# Side-chain changes in a minibinder against ribonuclease VapC

The target, ribonuclease VapC from Pseudomonadota: MSYLLDANALIALGWPAHEHHERMIRWFRAHARHGWATTAFTQAAFVRVISQPAFSGRPVAVSDIAEVLLRNTAHPKHRMLPMDFGFEHVLGCCTGGLRGHRQVTDAWLLALAVRHGVRLVTFDSGIGQLFATPDERARYLHTPA

The starting binder, 66 residues long: MAIFAYFFRTREDIKKYIKYLKRKIEELIEEMRNGDDSDEKSAELRRLAKIYKIYKKLYEEDKKNQ

A model of the two together, with the target as the first chain:
Amino acid sequence: MSYLLDANALIALGWPAHEHHERMIRWFRAHARHGWATTAFTQAAFVRVISQPAFSGRPVAVSDIAEVLLRNTAHPKHRMLPMDFGFEHVLGCCTGGLRGHRQVTDAWLLALAVRHGVRLVTFDSGIGQLFATPDERARYLHTPA
Amino acid sequence: MAIFAYFFRTREDIKKYIKYLKRKIEELIEEMRNGDDSDEKSAELRRLAKIYKIYKKLYEEDKKNQ
Repeated sequence: MSYLLDANALIALGWPAHEHHERMIRWFRAHARHGWATTAFTQAAFVRVISQPAFSGRPVAVSDIAEVLLRNTAHPKHRMLPMDFGFEHVLGCCTGGLRGHRQVTDAWLLALAVRHGVRLVTFDSGIGQLFATPDERARYLHTPA
Repeated sequence: MAIFAYFFRTREDIKKYIKYLKRKIEELIEEMRNGDDSDEKSAELRRLAKIYKIYKKLYEEDKKNQ
């Protein structure tokens, strides 16, 4: 079973002060051998969010964060998933409806998970509302322990 | 410092990261004892101590699973 990390899961894994860091590092050690993925949205968010002093508590150079990202995505079981579809596919995956502007990035990541037959790793309990059924949620979503 | 680089790696990388954390914690404690203390340093010390505890636990668990 292969996985796609949402932005918050990737940040939690890469930023040890994150509230979910221990959950993510334990998850990674147990599951990364099965394949783990990022995409343009999650990589951009990783660099942008951690570079913000309000988030990190100190100035952190973008170049340092980018170097960390590049080193870790060189992991032999990592792959980058291409975003090679349009919004029609995204809407079709949101069988429970897409309502808020804040859901749009999550909807694209969910559509990536459907397209590639992987599970989206997330701590967000609300993302399941994008699916109409529990069977869809069980197939395409994963919450680390 | 790019502390992220060590958490994706081997048990040896965890050991190196623990050594780094211990050194930074000791440096902060010494600065605070010498009168260079602040709310910011206290908060950083608490963050580093929490991270240190997580990785010590991971390291010890890996030893038991050998």

The starting design met the target in two places. In the binder's N-terminal loop, F4 lay against target W15, I50 and V68, and F7 against target L13, G14 and N72. The binder's second helix covered target P16, H21 and I25 and formed salt bridges with target E22, R26, R29 and R58.

All structures and outcomes described here were computed, with predicted complexes judged at their interface, and none was measured. Each step altered only the binder and was compared with the current lead, the best design up to that point.

Step 1. The changes were I3L/R47Y/E61M. Loop residue I3 grazed target P16, while on the second helix R47 grazed target A17 and E61 paired with target R26. The variant ranked far worse and could not be placed reliably on the target. Methionine cannot form a salt bridge, a plausible cost, although the other changes may have contributed.

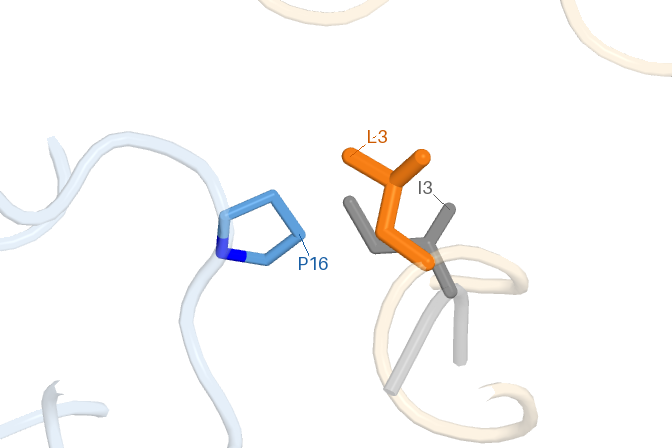
I3L beside target P16, with the old side chain gray, the new one orange and target residues blue, as in all the close-ups. In every panel, a dashed line is a polar contact in that particular model; the description keeps to bonds found in a majority of the models.

Step 2. I3Y alone replaced the isoleucine at the edge of target P16. The modelled interaction was essentially unchanged, and the starting design remained the lead. The larger ring reached target W15 and R58, but these added contacts brought no evident benefit.

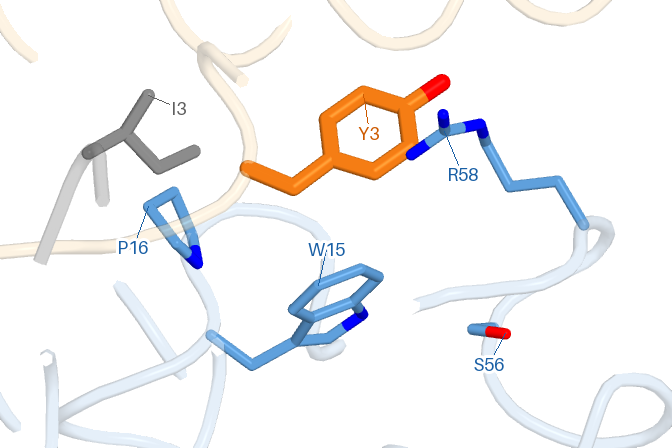
I3Y in an overlay with target W15, P16, S56 and R58.

Step 3. In F8E/I51E/Y55T, loop residue F8 had no lasting partner, whereas helical I51 rested on target P16 and Y55 lay against target H21, hydrogen bonding to it. The combination was predicted to destabilize the complex severely, leaving no trustworthy binding geometry. A charge against proline and a threonine too short to replace tyrosine were both likely liabilities.

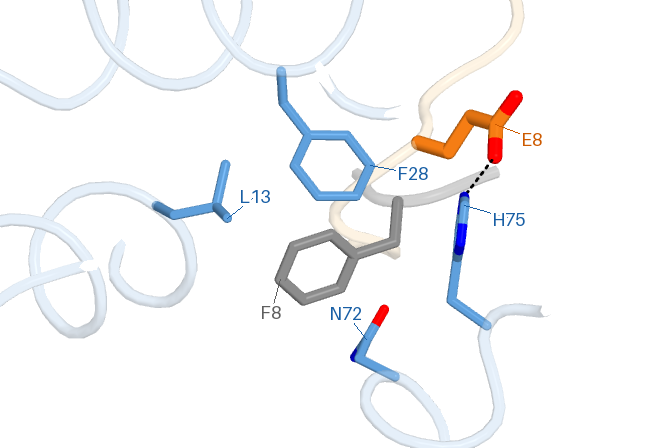
F8E near target L13, F28, N72 and H75.

Step 4. A5V/I54L/E61Q altered a loop alanine that brushed target V68 and N72, an isoleucine against target E22, and the glutamate paired with target R26. It scored below the lead. V5 packed against V68 and made a backbone hydrogen bond to N72, L54 still met E22, and binder F7 reached target L10. Q61 kept only a hydrogen bond to R26, so the lost charge pairing may have outweighed the gains.

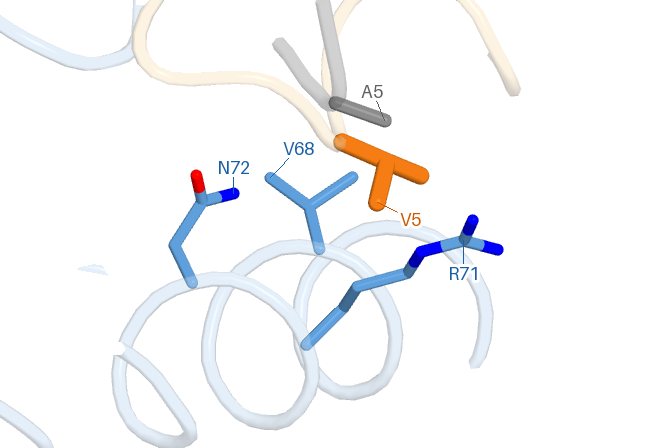
A5V beside target V68, R71 and N72.

Step 5. A5Y/F8T/I14F changed A5 again, along with the unengaged F8 and first-helix I14, which skimmed target R29. This design was predicted to bind worse. Y5 made a backbone hydrogen bond to target N72, F14 leaned on R29 and binder F7 reached target L10, while T8 found no partner. Binder E44 lost its salt bridge to target R58, perhaps because the bulkier residues shifted the binder.

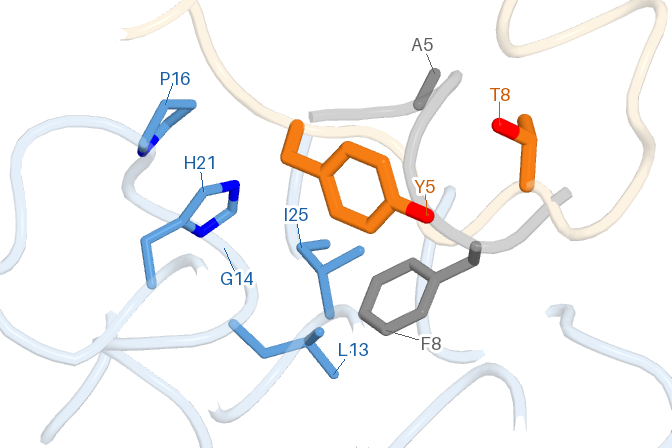
A5Y and F8T in an overlay with target L13, G14, P16, H21 and I25.

Step 6. F8Y/I54A/E61D added a hydroxyl to F8 and shortened the helical residues touching target E22 and R26. The modelled interaction became much weaker, and its geometry was uncertain. Alanine offers little packing surface, and aspartate, although still negative, may have fallen short of R26.

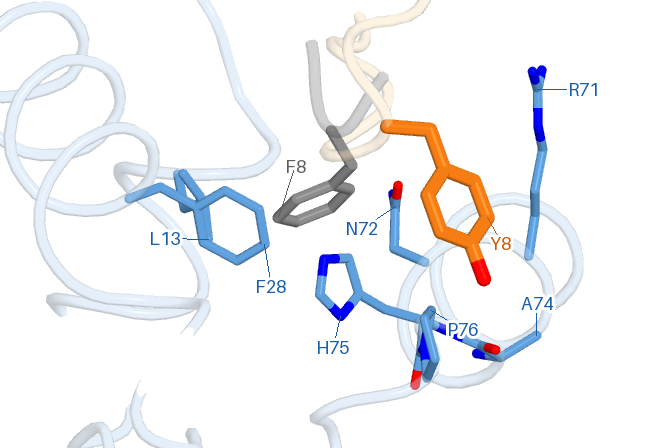
F8Y near target F28, N72 and H75.

Step 7. A5V/I14V/K57Q combined two lightly engaged positions with K57, which paired with target E22 but also lay near the positive target R26. The result scored far below the lead, with no dependable placement. Any relief from repulsion may have been worth less than the salt bridge, though valine at position 5 was also suspect.

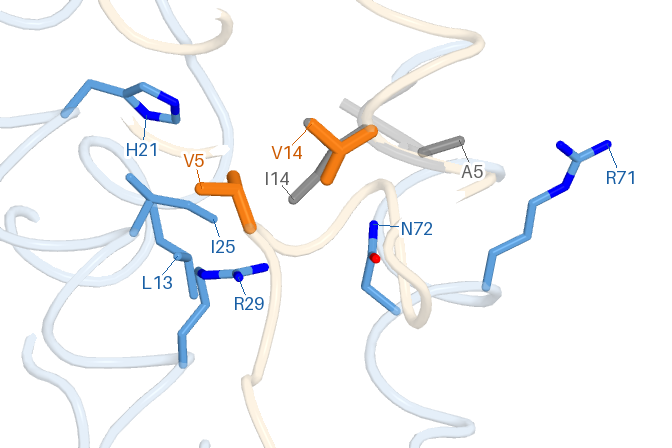
A5V and I14V in an overlay with target L13, I25, R29 and N72.

Step 8. F8D alone exchanged the loop phenylalanine, which had no steady contact, for a small acid. It was predicted to stabilize the complex and became the current lead. D8 lay against target F28 and H75 and hydrogen bonded to H75, probably anchoring the loop. Binder F7 also reached target L10, but it had done so in poorer variants too. The earlier substitutions at position 8 all came with other changes, so their own merits remained unknown.

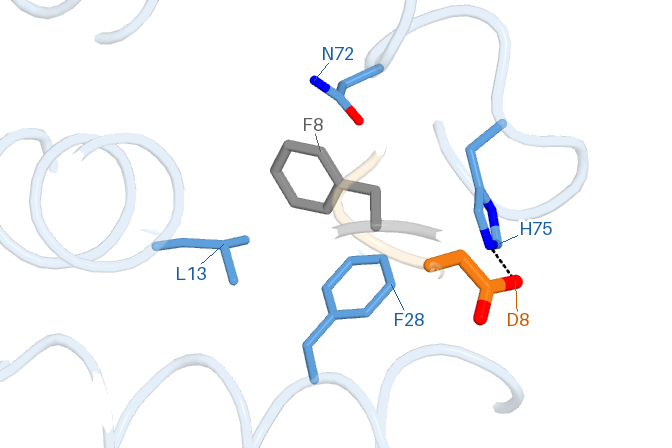
F8D with target L13, F28, N72 and H75.

Step 9. F7Y/Y55F/L58W addressed three packing residues. In the lead, F7 sat among target L10, L13, G14, F28, W36 and N72, Y55 hydrogen bonded to target H21, and L58 contacted target I25, R26 and R29. The variant was predicted to bind far worse and had no reliable model of binding. It may have buried a hydroxyl in a mostly nonpolar pocket, forfeited a useful hydrogen bond, or crowded the helix.

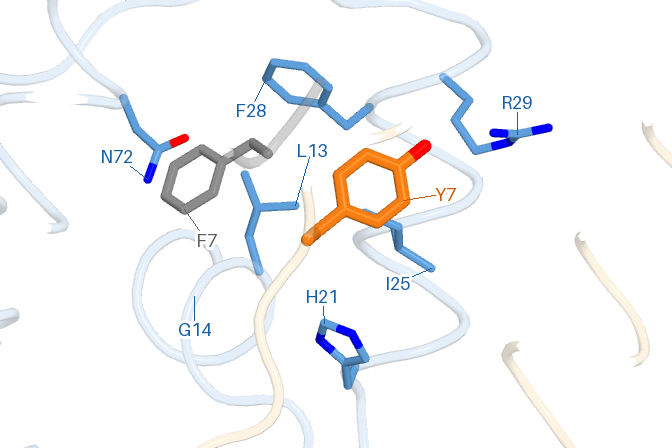
F7Y in an overlay with target L13, G14, F28 and N72.

Step 10. In I3Y/F4L/A43R, I3 grazed target P16, F4 packed against target W15 and V68, and helical A43 had no partner. The design ranked better and took over as lead. Y3 met target W15, A17 and R58, L4 added target D64 and I65 to its contacts, and binder I51 reached A17. R43 made no steady contact. Because I3Y had been neutral earlier, a better fit of leucine, perhaps together with tyrosine, was a reasonable but unproven explanation.

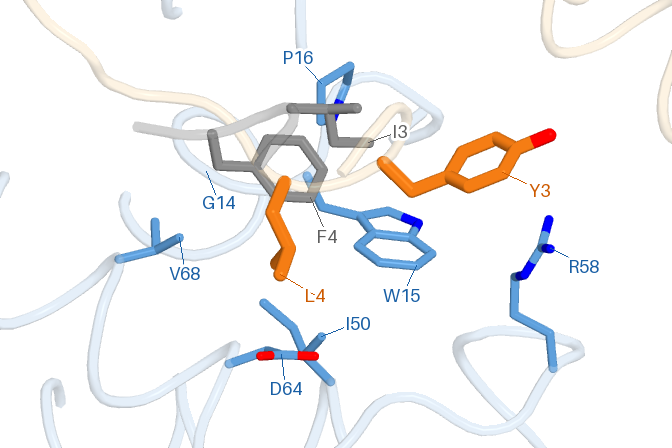
F4L and I3Y with target W15, P16, R58, D64 and V68.

Step 11. The next changes were A5G/R47E/A49R. A5 now touched target G14 and P16 and made backbone hydrogen bonds to G14 and target N72. R47 sat near the like-charged target R58, and A49 had no partner. The modelled interaction grew stronger, and all three changes were carried forward. G5 retained only the bond to N72, E47 packed against target A17, and R49 remained free. Removing the repulsion with R58 probably helped, and glycine may have relaxed the loop.

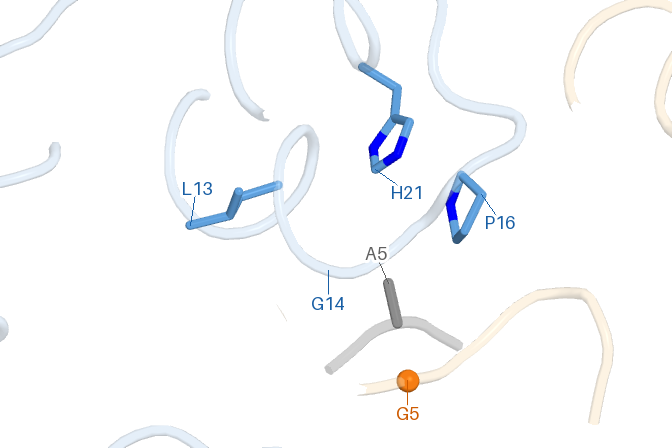
A5G near target L13, G14, P16 and H21.

Step 12. Y6Q/F7L/Y55Q removed three aromatic rings: loop Y6 on target R71, F7 in its pocket, and Y55 on target H21. It ranked far worse, and no convincing complex emerged. Leucine may have underfilled the pocket, and glutamine lacks the broad face that tyrosine offered H21.

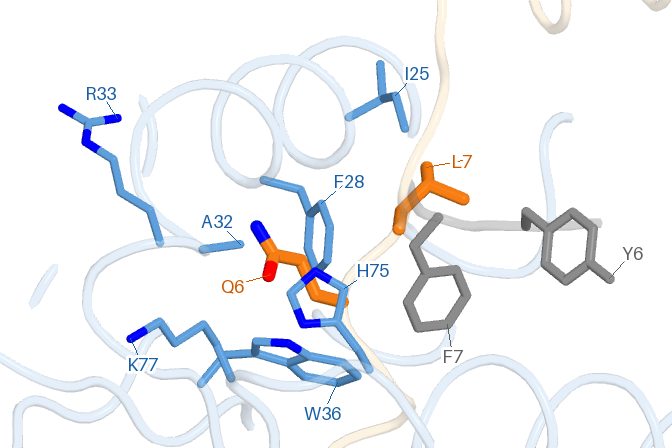
F7L and Y6Q in an overlay with target I25, F28, W36 and H75.

Step 13. Y6L/K16E/K50Q replaced the tyrosine on target R71, a first-helix lysine without a partner, and a second-helix lysine that skimmed target H18 and E19. This variant scored above the lead and succeeded it. L6 kept the R71 contact, while E16 and Q50 made no steady ones. Binder M1 settled against target R58 and V60, and F7 reached target F46. The loop may have seated more closely, or less positive charge may have suited this arginine-rich site.

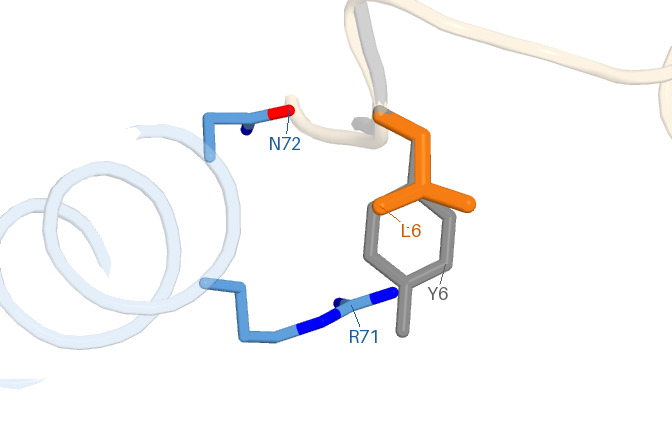
Y6L beside target R71 and N72.

Step 14. In Y3L/R43H/I51L, Y3 lay against target W15, A17 and R58 and hydrogen bonded to R58. R43, though close to R58, now bonded to the backbone of target F55, and I51 covered target P16 and A17. The changes were predicted to destabilize the complex greatly. L3 only grazed the surface, H43 had no partner and L51 lost A17. Binder L4 also lost target D64, and L58 lost target R29, suggesting that both halves of the interface had loosened.

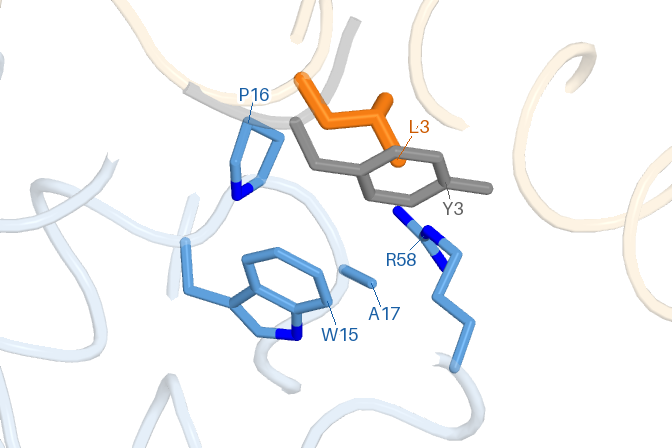
Y3L with target W15, P16, A17 and R58.

Step 15. K57R/L58R/D62E altered the salt-bridge partners of target E22 and R29, and the leucine against target I25, R26 and R29. The modelled interaction weakened sharply, with no settled pose. Two changes preserved charge, so the likeliest cause was an arginine at position 58, facing two target arginines.

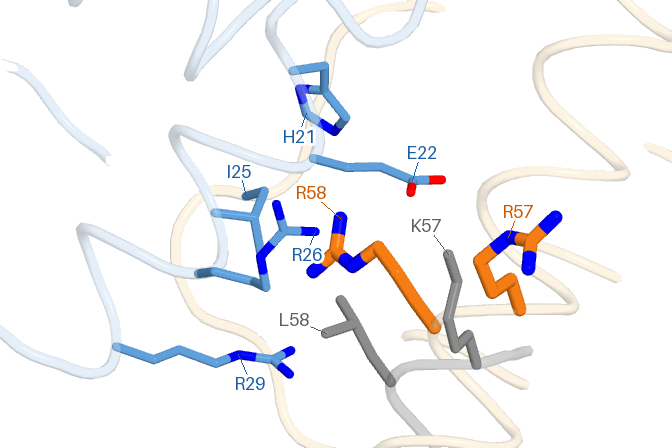
L58R and K57R with target E22, I25, R26 and R29.

Step 16. L4E/R9W/I51W changed L4, nestled among target W15, D64, I65 and V68, loop R9, which brushed target R29, and I51 on target P16 and A17. It scored far below the lead and could not be positioned with confidence. Glutamate would bring charge into a largely nonpolar patch beside an aspartate, and tryptophan may have been too large at position 51.

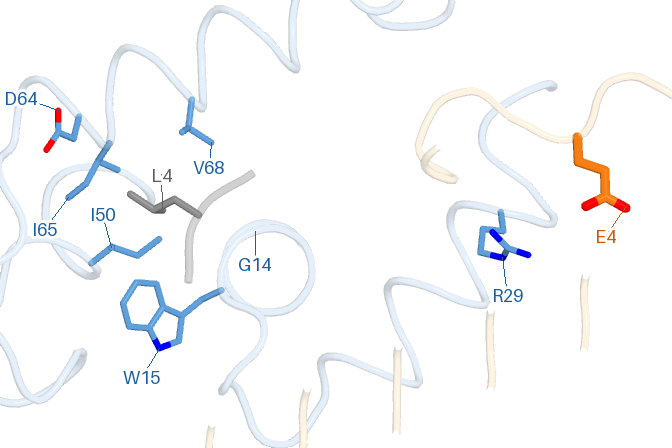
L4E in an overlay with target W15, D64, I65 and V68.

Step 17. D36N neutralized a residue in the loop between the helices that had no steady target contact. The variant ranked about level with the lead and was not kept. N36 likewise had no partner, which probably explained the indifference.

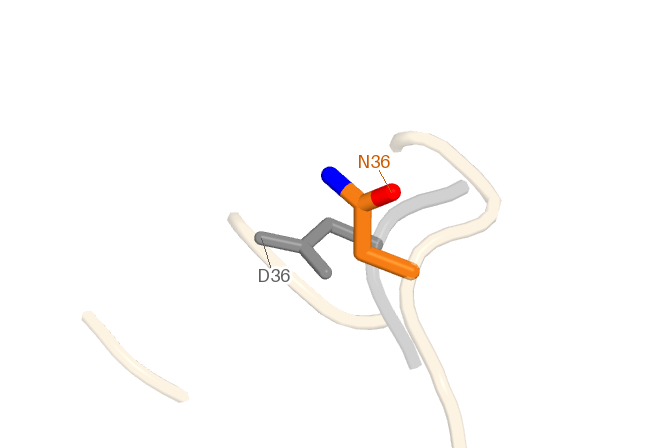
D36N, with no target residue near enough to draw.

The best design was the lead from step 13, which carried I3Y/F4L/A5G/Y6L/F8D/K16E/A43R/R47E/A49R/K50Q. It ranked far better than the start, and its interface was predicted with confidence.

Its sequence: MAYLGLFDRTREDIKEYIKYLKRKIEELIEEMRNGDDSDEKSRELRELRQIYKIYKKLYEEDKKNQ

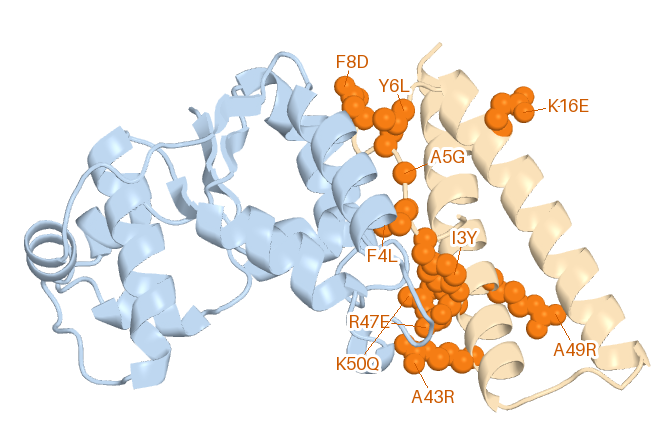
The final complex, with the target pale blue, the binder pale orange and side chains that differ from the start as orange spheres.

In the binder's N-terminal loop, the predictions favored phenylalanine at position 7 in the pocket lined by target L10, L13, F28, W36 and F46, and aspartate at 8 to hydrogen bond with target H75. The best model also had tyrosine at 3 against target W15 and R58, leucine at 4 on target W15, I65 and V68, glycine at 5, and leucine at 6 on target R71.

Along the second helix, they favored nonpolar I51, I54 and L58, with Y55 bonded to target H21. Complementary charges surrounded these: binder E44 and E47 paired with target R58, K57 with target E22, E61 with target R26, and D62 with target R29. The predictions argued against breaking those pairs, placing charge at positions 4, 51 or 58, enlarging position 5, or replacing F7 or Y55. Only the benefit of D8 was isolated by a single change, so the other preferences remained inferences from contacts and combined changes.